The target is a single-stranded DNA-binding protein from Halanaerobiales: MLNHIVLIGRLVRDPELRYISNGTAVSNFTLAVERNYTNQQGERDVDFIRIVTWRKLAETCAHHLGKGRLVAVEGSLQISSSEKDGRTYTNPQVIANEVRFLDWPNDNNRDNRSTNNTNATNNNNNDSGNDTTDNFDIDDNFDVPF

The starting binder is a 75-residue minibinder: DDEAYRLTAADIEAMFMMNAMVHFLEEMVEEGDSKAEIRQTGAAMLKDYPKETTNPRLLREHRRRVRRVLRRLDQ

Here is the predicted structure of the unmutated complex.
């Protein structure tokens, strides 16, 4: 029997990392994965898929990944069901066996190479900054699948 | 009676983590990890219930599912 899923997408936000009391690490993040086709408005719909990583992979992902990073995930699809008042709800997630980082680790040099410390030792004048920080903002609107 | 499925965002995050914990524990059983390690991990999962939620129904369901996996070790 076969259960194998491969996904490529970008993280919606930074991963969360936790340790249970016996020291086992677990991390989770959500990938935004574009579909291969465009809708009638010429846009690609996006699927949001929860990824869970355990042990060493969890620590690696949490240390190296952040919002907007592009990764490939290989793992198995796990679907659990919950039932409420006669309705069945499904809760899919991917348990990752491997995560490959498709962006370079210093994504900063892609869109924010000037860091911070251009500090302001000068007092007044502020450059009107061109802070167009519009990365991909898949923010709040996904309340969640279940 | 609430067909209005009222979960907060924190409850939903906790549900996903709970599902992942149960699957991790089930995988330990399937891969033949030692019973002692599986019991330790399961006990940790019962103590370290994801704190994002205080929903007592989710907590009760989590405990039931973890204990169900652990009972398989006693067969």
């Amino acid at each position: 029997m076969l259960n194998h899923i491969v996904l490529i997408g970008r993280l919606v936000r930074d991963p969360e990392l936790r340790y249970i009391s016996n020291g086992t690490a677990v991390s989770n993040f959500t990938l935004a994965v574009e579909r291969n086709y465009t809708n009638q408005q010429g846009e690609r719909d996006v699927d949001f898929i929860r990824i869970v990583t355990w042990r060493k992979l969890a620590e690696t992902c949490a240390h190296h990944l952040g919002k907007g990073r592009l990764v490939a995930v290989e793992g198995s699809l796990q679907i659990s069901s919950s039932e409420k008042d006669g309705r069945t709800y499904t809760n899919p997630q991917v348990i990752a066996n491997e995560v490959r980082f498709l962006d370079w680790p210093n994504d900063n040099n892609r869109d924010n190479r000037s860091t911070n410390n251009t500090n302001a030792t000068n007092n007044n004048n502020n450059d009107s900054g061109n802070d167009t920080t519009d990365n991909f903002d898949i923010d709040d609107n996904f309340d969640v699948p279940f | 009676d609430d067909e209005a499925y009222r979960l907060t965002a924190a409850d939903i995050e906790a549900m996903f983590m709970m599902n992942a914990m149960v699957h991790f524990l089930e995988e330990m059983v399937e891969e033949g990890d030692s019973k002692a390690e599986i019991r330790q991990t399961g006990a940790a999962m019962l103590k370290d219930y994801p704190k994002e939620t205080t929903n007592p129904r989710l907590l009760r369901e989590h405990r039931r599912r973890v204990r169900r996996v652990l009972r398989r070790l006693d067969q």

The site lies mostly on the target's strands, which present Trp54, aliphatic residues such as Ile20, Val52 and Ile95, the charged Arg18 and Arg50, and a polar stretch from Gln78 to Glu83. Loops add Ser21, Asn22, Arg55 and Phe146. All structures here are models, and every effect on binding is computed from them rather than measured.

Each mutant is compared with the baseline, the best design so far. Mutated positions always belong to the binder, and the residues they touch belong to the target.

What does E13F+M45K+K47N do to the starting design? Glu13 lies in helix 1, and Met45 and Lys47 in helix 2, but the start has no reliable placement on the target, so their contacts are unknown. The mutant comes out behind in the prediction. It has no reliable placement either, leaving no contacts to explain the loss.

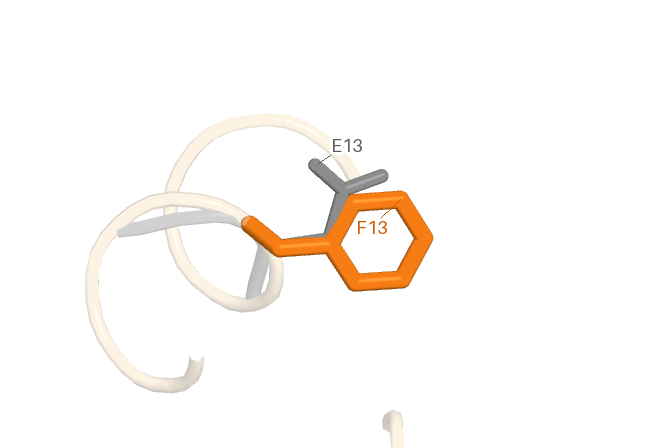
E13F, with the old binder laid onto the new pose and no target residue close enough to draw; close-ups show old side chains in gray, new ones in orange and target residues in blue. Each close-up shows one of several predicted models, with close polar atoms joined by dashes; the text goes by what most predictions agree on, which may be fewer bonds.

How does L7G+M15N compare with the start? Leu7 is in the N-terminal loop and Met15 in helix 1, again without known partners. Predicted affinity rises, and this becomes the baseline. The binder now has a credible pose, with Asn15 grazing Ser80, Ser82 and Asn91, and Gly7 making no lasting contact. A small amide may suit this polar patch better than methionine, though either mutation could be responsible.

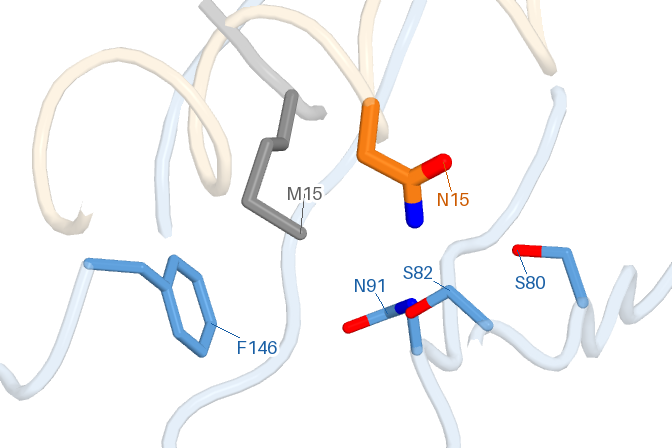
M15N with the target's Ser80, Ser82, Asn91 and Phe146.

What happens when E3F+A4I+Y5F makes the N-terminal loop more hydrophobic? Ala4 only brushes Lys84, while Glu3 and Tyr5 have no regular partner. The result is a large predicted gain, and all three mutations carry forward. Phe3 skims Ser81, Ile4 and Phe5 rest against Ser82, and the backbone of Phe5 hydrogen-bonds to that of Glu83. The binder's Asn19 and Ala44 stop packing on Ser80 and Ser21, but anchoring the loop along a target strand probably outweighs that.

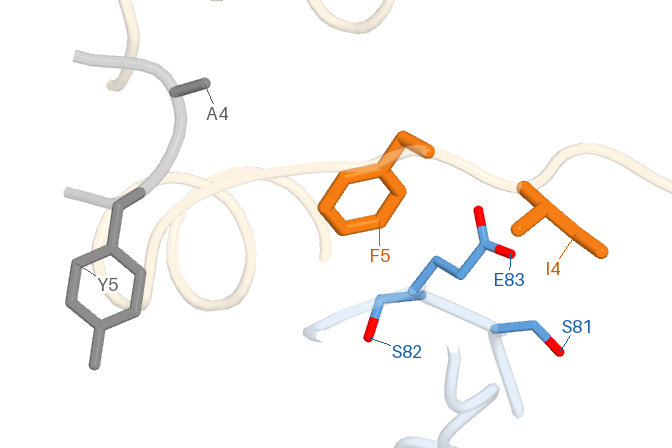
Y5F and A4I near the target's Ser81, Ser82 and Glu83, with the old binder laid onto the new pose.

What is the effect of I4G+F5E+F24R? Ile4 and Phe5 hold the loop against Ser82, and Phe24 in helix 1 lies on Thr24, Trp54 and Arg55. Predicted binding is far weaker, and the model no longer settles on a pose. Hydrophobic packing is removed at two separate places, and the new arginine could be repelled by Arg55, but these effects cannot be separated.

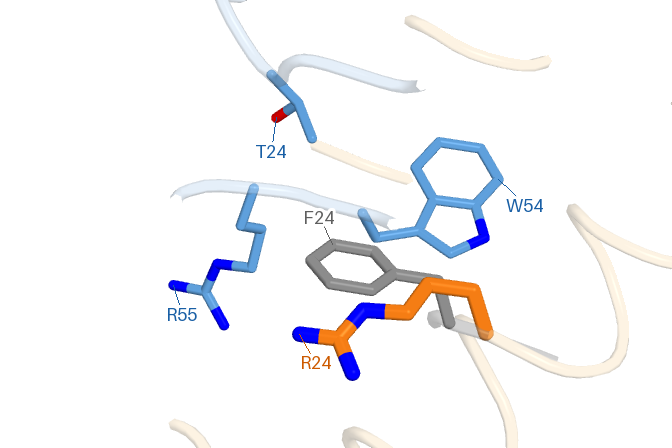
F24R with the target's Thr24, Trp54 and Arg55.

How does helix 1 respond to F16I+N19Q? Phe16 packs against Arg50, Asn91, Gln93 and Phe146, with a backbone hydrogen bond to Gln93, and Asn19 has a backbone hydrogen bond to Gln78. Predicted affinity falls sharply. Ile16 keeps the old contacts except Phe146. Gln19 adds packing and a hydrogen bond with Ser80, while the binder's Asn15 loses its own bond to that serine. The missing aromatic contact, the displaced bond or both may account for the loss.

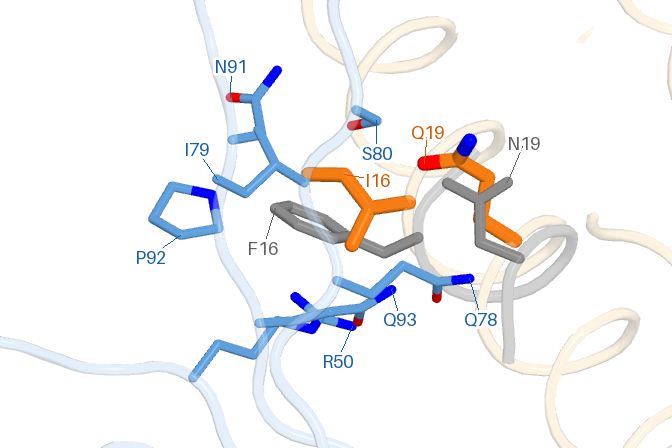
F16I and N19Q with target residues including Arg50, Gln78, Ser80, Asn91 and Gln93.

What about I12R alone? Ile12, in helix 1, makes only glancing contact with Ser82 and Asn91. This mutant comes out far behind in the prediction. Arg12 finds no stable partner and the pose shifts: despite some new packing, the binder's Asn15 loses its bond to Ser80 and its Phe16 leaves Asn91. A long, charged side chain seems hard to accommodate here, however little the isoleucine touches.

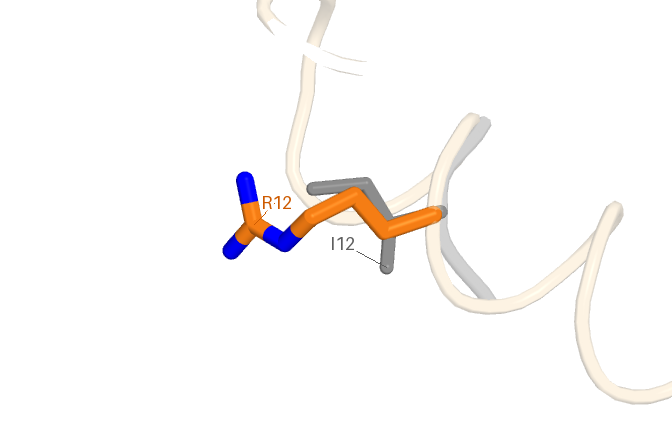
I12R, with the old binder laid onto the new pose and no target residue close enough to draw.

Where does E13S+H23G+E37Q lead? Glu13 forms a salt bridge with Arg50, though it also sits near the like charge of the target's Glu16. His23 packs on Ile95, and Glu37 in helix 2 pairs with Arg55. The predicted loss is large, and the pose becomes uncertain. Removing the acids facing these arginines is a plausible cause, as is placing a helix-weakening glycine where histidine packed.

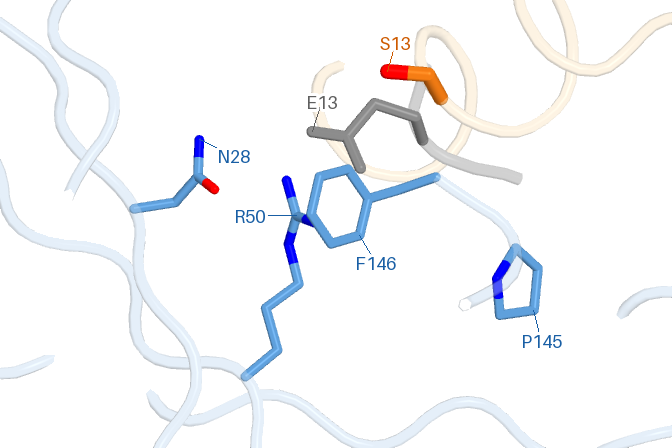
E13S with the target's Asn28, Arg50, Pro145 and Phe146.

What does F24A do by itself? The ring of Phe24 spans Thr24, Trp54 and Arg55. Predicted affinity decreases greatly. Ala24 reaches only Trp54, the binder's Met21 slips off that tryptophan, and its Asn19 loses the bond to Gln78. New contacts nearer the binder's N-terminus do not compensate. This single mutation suggests that the ring both covers the patch and steadies neighboring contacts.

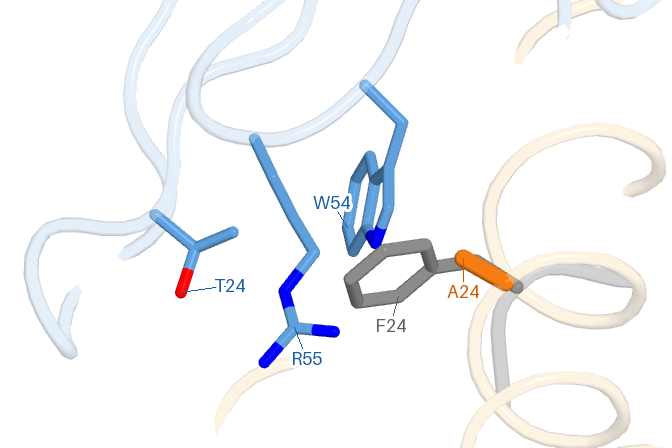
F24A with the target's Thr24, Trp54 and Arg55.

How do the loops take F3W+D33N? Phe3 lightly touches Ser81, and Asp33, between the helices, forms a salt bridge with Arg55. Binding is predicted to be much weaker. Trp3 touches Ser81 just as lightly, while Asn33 merely grazes Arg55. The lost charge pair is the likelier cause, since an amide mimics aspartate's shape without its charge, but the tryptophan may contribute.

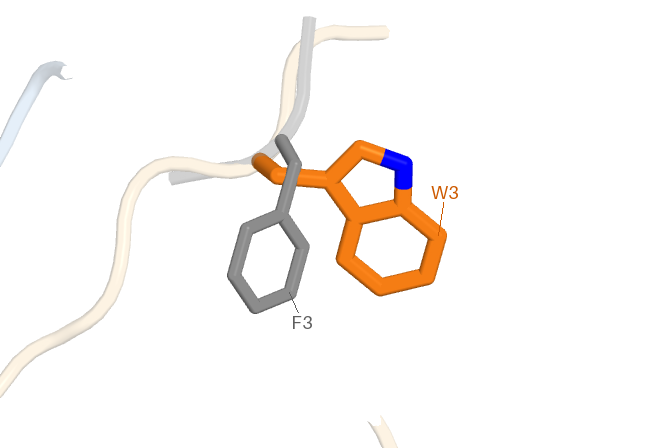
F3W, with no target residue close enough to draw.

What comes of G42A? Gly42 sits in helix 2 without a persistent target contact. The mutant comes out ahead in the prediction and becomes the baseline. Ala42 has no such contact either, but the binder's nearby Met45 now packs on Ile20. Alanine favors a helix more than glycine does, so it may help by steadying the residues that face the target.

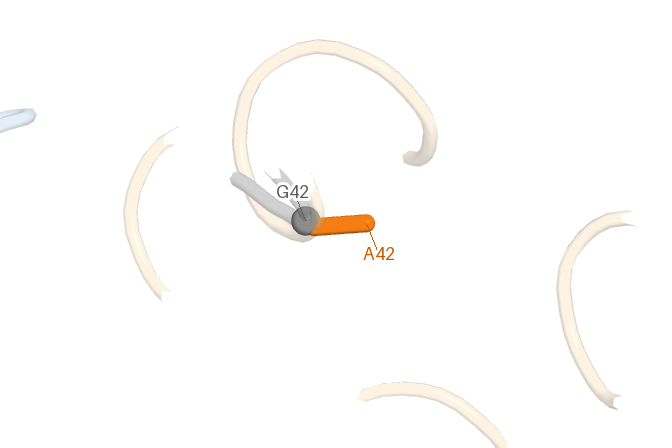
G42A, with no target residue close enough to draw.

How does F24H+E27Q fare? Phe24 still covers Thr24, Trp54 and Arg55, while Glu27, further along helix 1, has no fixed partner. Predicted affinity is essentially unchanged, so the baseline stays. His24 keeps Trp54 and Arg55, and Gln27 hydrogen-bonds to Asn97, although the binder's Ala20 and Met45 leave Trp54 and its Asp48 leaves Ile20. Histidine's flat ring may do much of phenylalanine's job, or the new bond may offset a cost.

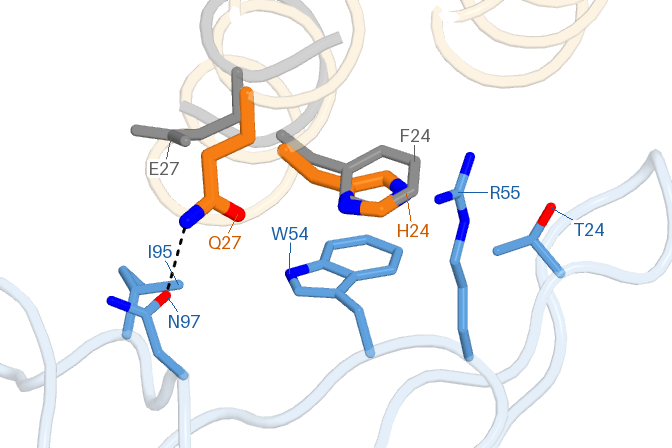
F24H and E27Q with the target's Thr24, Trp54, Arg55, Ile95 and Asn97.

And what of the pairing I12R+F24H? In this baseline Ile12 brushes Ser82 and Phe146, and Phe24 retains its usual partners. Predicted affinity falls a long way. Arg12 packs on Phe146 and His24 on Trp54 and Arg55, while the binder's Ala20 again loses Trp54. The contacts alone explain little, but the earlier large loss from I12R by itself points toward the arginine.

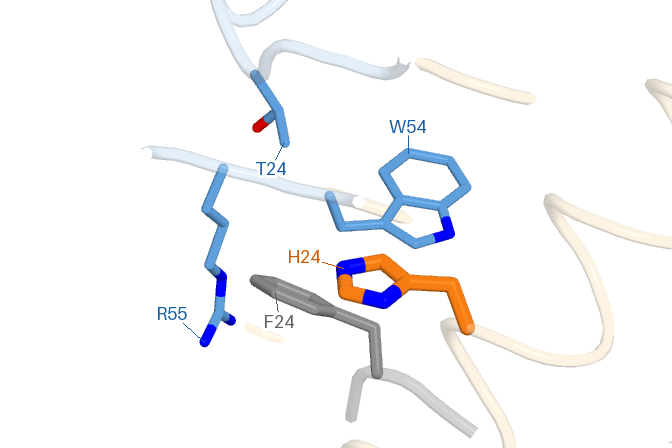
F24H with the target's Thr24, Trp54 and Arg55.

What follows from G7S+F16Y+Q40A? Gly7 skims Glu83, Phe16 sits among Arg50, Asn91, Gln93 and Phe146, and Gln40 in helix 2 grazes Asn22. The outcome is a predicted loss. Ser7 gains hydrogen bonds to the backbone of Glu83, but Ala40 has no steady partner, and Tyr16, like isoleucine before it, loses Phe146. That shared feature hints at a preference for phenylalanine, although neither replacement was tested alone.

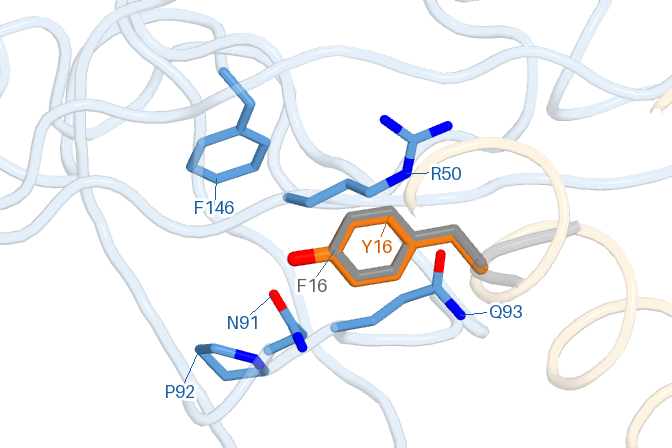
F16Y with the target's Arg50, Asn91, Pro92, Gln93 and Phe146.

What does A44D do in helix 2? Ala44 rests against Asn22 in a target loop. Predicted binding is much weaker. Asp44 packs on Ser21 instead and forms no salt bridge or hydrogen bond there. A carboxylate is costly to strip of water without such a partner, and this one may also repel the binder's Asp48, a turn away.

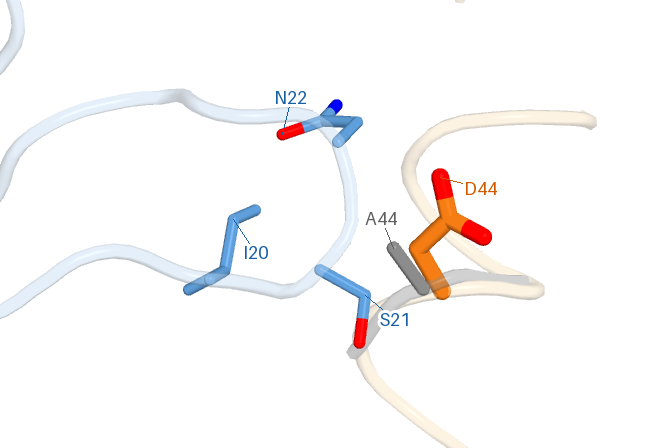
A44D with the target's Ile20, Ser21 and Asn22.

How does A20S affect the middle of helix 1? Ala20 nestles against Val52 and Trp54. Predicted affinity stays about level, and the mutation is not kept. Ser20 retains both contacts and also reaches Ile95. Serine is probably small enough to fit, with the extra packing perhaps balancing the cost of a hydroxyl among nonpolar neighbors.

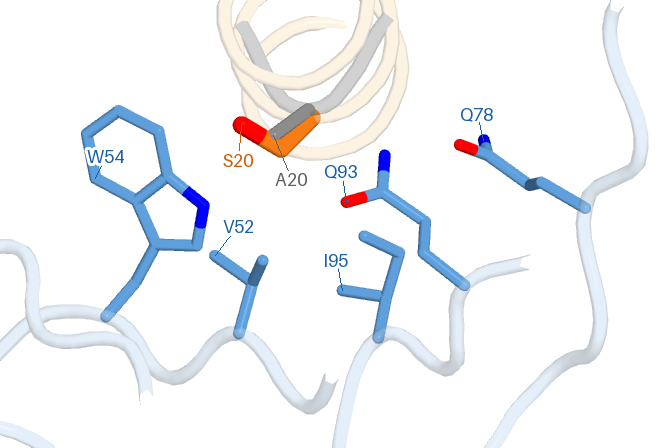
A20S with the target's Val52, Trp54, Gln78, Gln93 and Ile95.

What does I4L+I38V+Q40N bring? Ile4 lies along Ser81 and Ser82, Ile38 in helix 2 has no lasting target contact, and Gln40 just reaches Asn22. The prediction shows no real difference, and the baseline holds. Leu4 extends its packing to Glu83, Val38 remains unengaged, and Asn40 hydrogen-bonds to Asn22. These conservative swaps seem tolerated together, but their added contacts bring no net predicted gain.

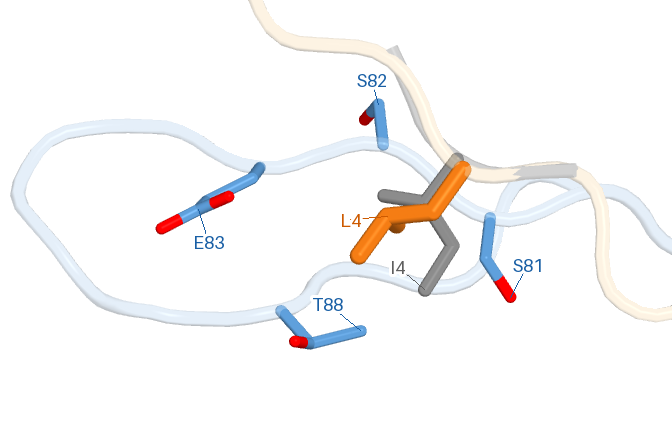
I4L with the target's Ser81, Ser82, Glu83 and Thr88.

The best design overall carries E3F+A4I+Y5F+L7G+M15N+G42A. It comes out far ahead of the start in the prediction and has a confidently modeled interface.

Its sequence is: DDFIFRGTAADIEANFMMNAMVHFLEEMVEEGDSKAEIRQTAAAMLKDYPKETTNPRLLREHRRRVRRVLRRLDQ

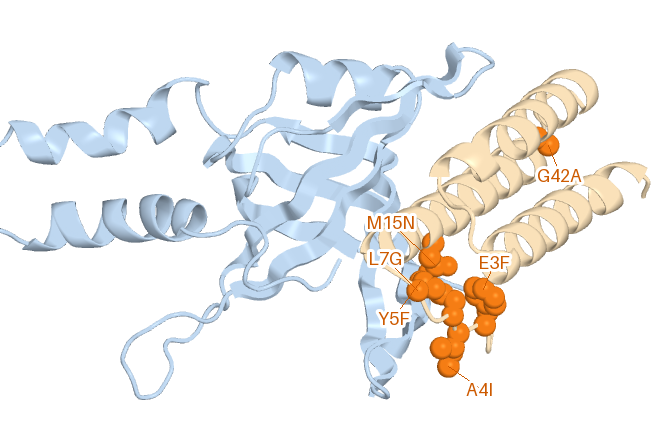
The final complex, with the target in pale blue, the binder in pale orange and side chains that differ from the start as orange spheres.

The predictions favor a binder that surrounds the target's Trp54 with a flat ring at position 24, a small residue at 20, and packing from methionines at 21 and 45. They also favor phenylalanine at 16, reaching Phe146, and hydrophobic residues at 4 and 5 that lay the N-terminal loop along Ser81 to Glu83. Around this packing, the best model has the binder's Asn15 bonded to the target's Ser80, His23 on Ile95, and Thr41 and Asp48 bonded to Asn22 and Ser21. Acids at binder positions 13, 33 and 52 pair with the target's Arg50, Arg55 and Arg18, though none was tested alone. In helix 2, alanine is preferred to glycine at 42 and to aspartate at 44.

The clearest things to avoid, by prediction, are arginine at 12, trimming the ring at 24 to alanine, and an unpaired charge at 44. Neutralizing the acids that face target arginines also looks risky, and an extra hydrogen bond is no guarantee of stronger predicted binding.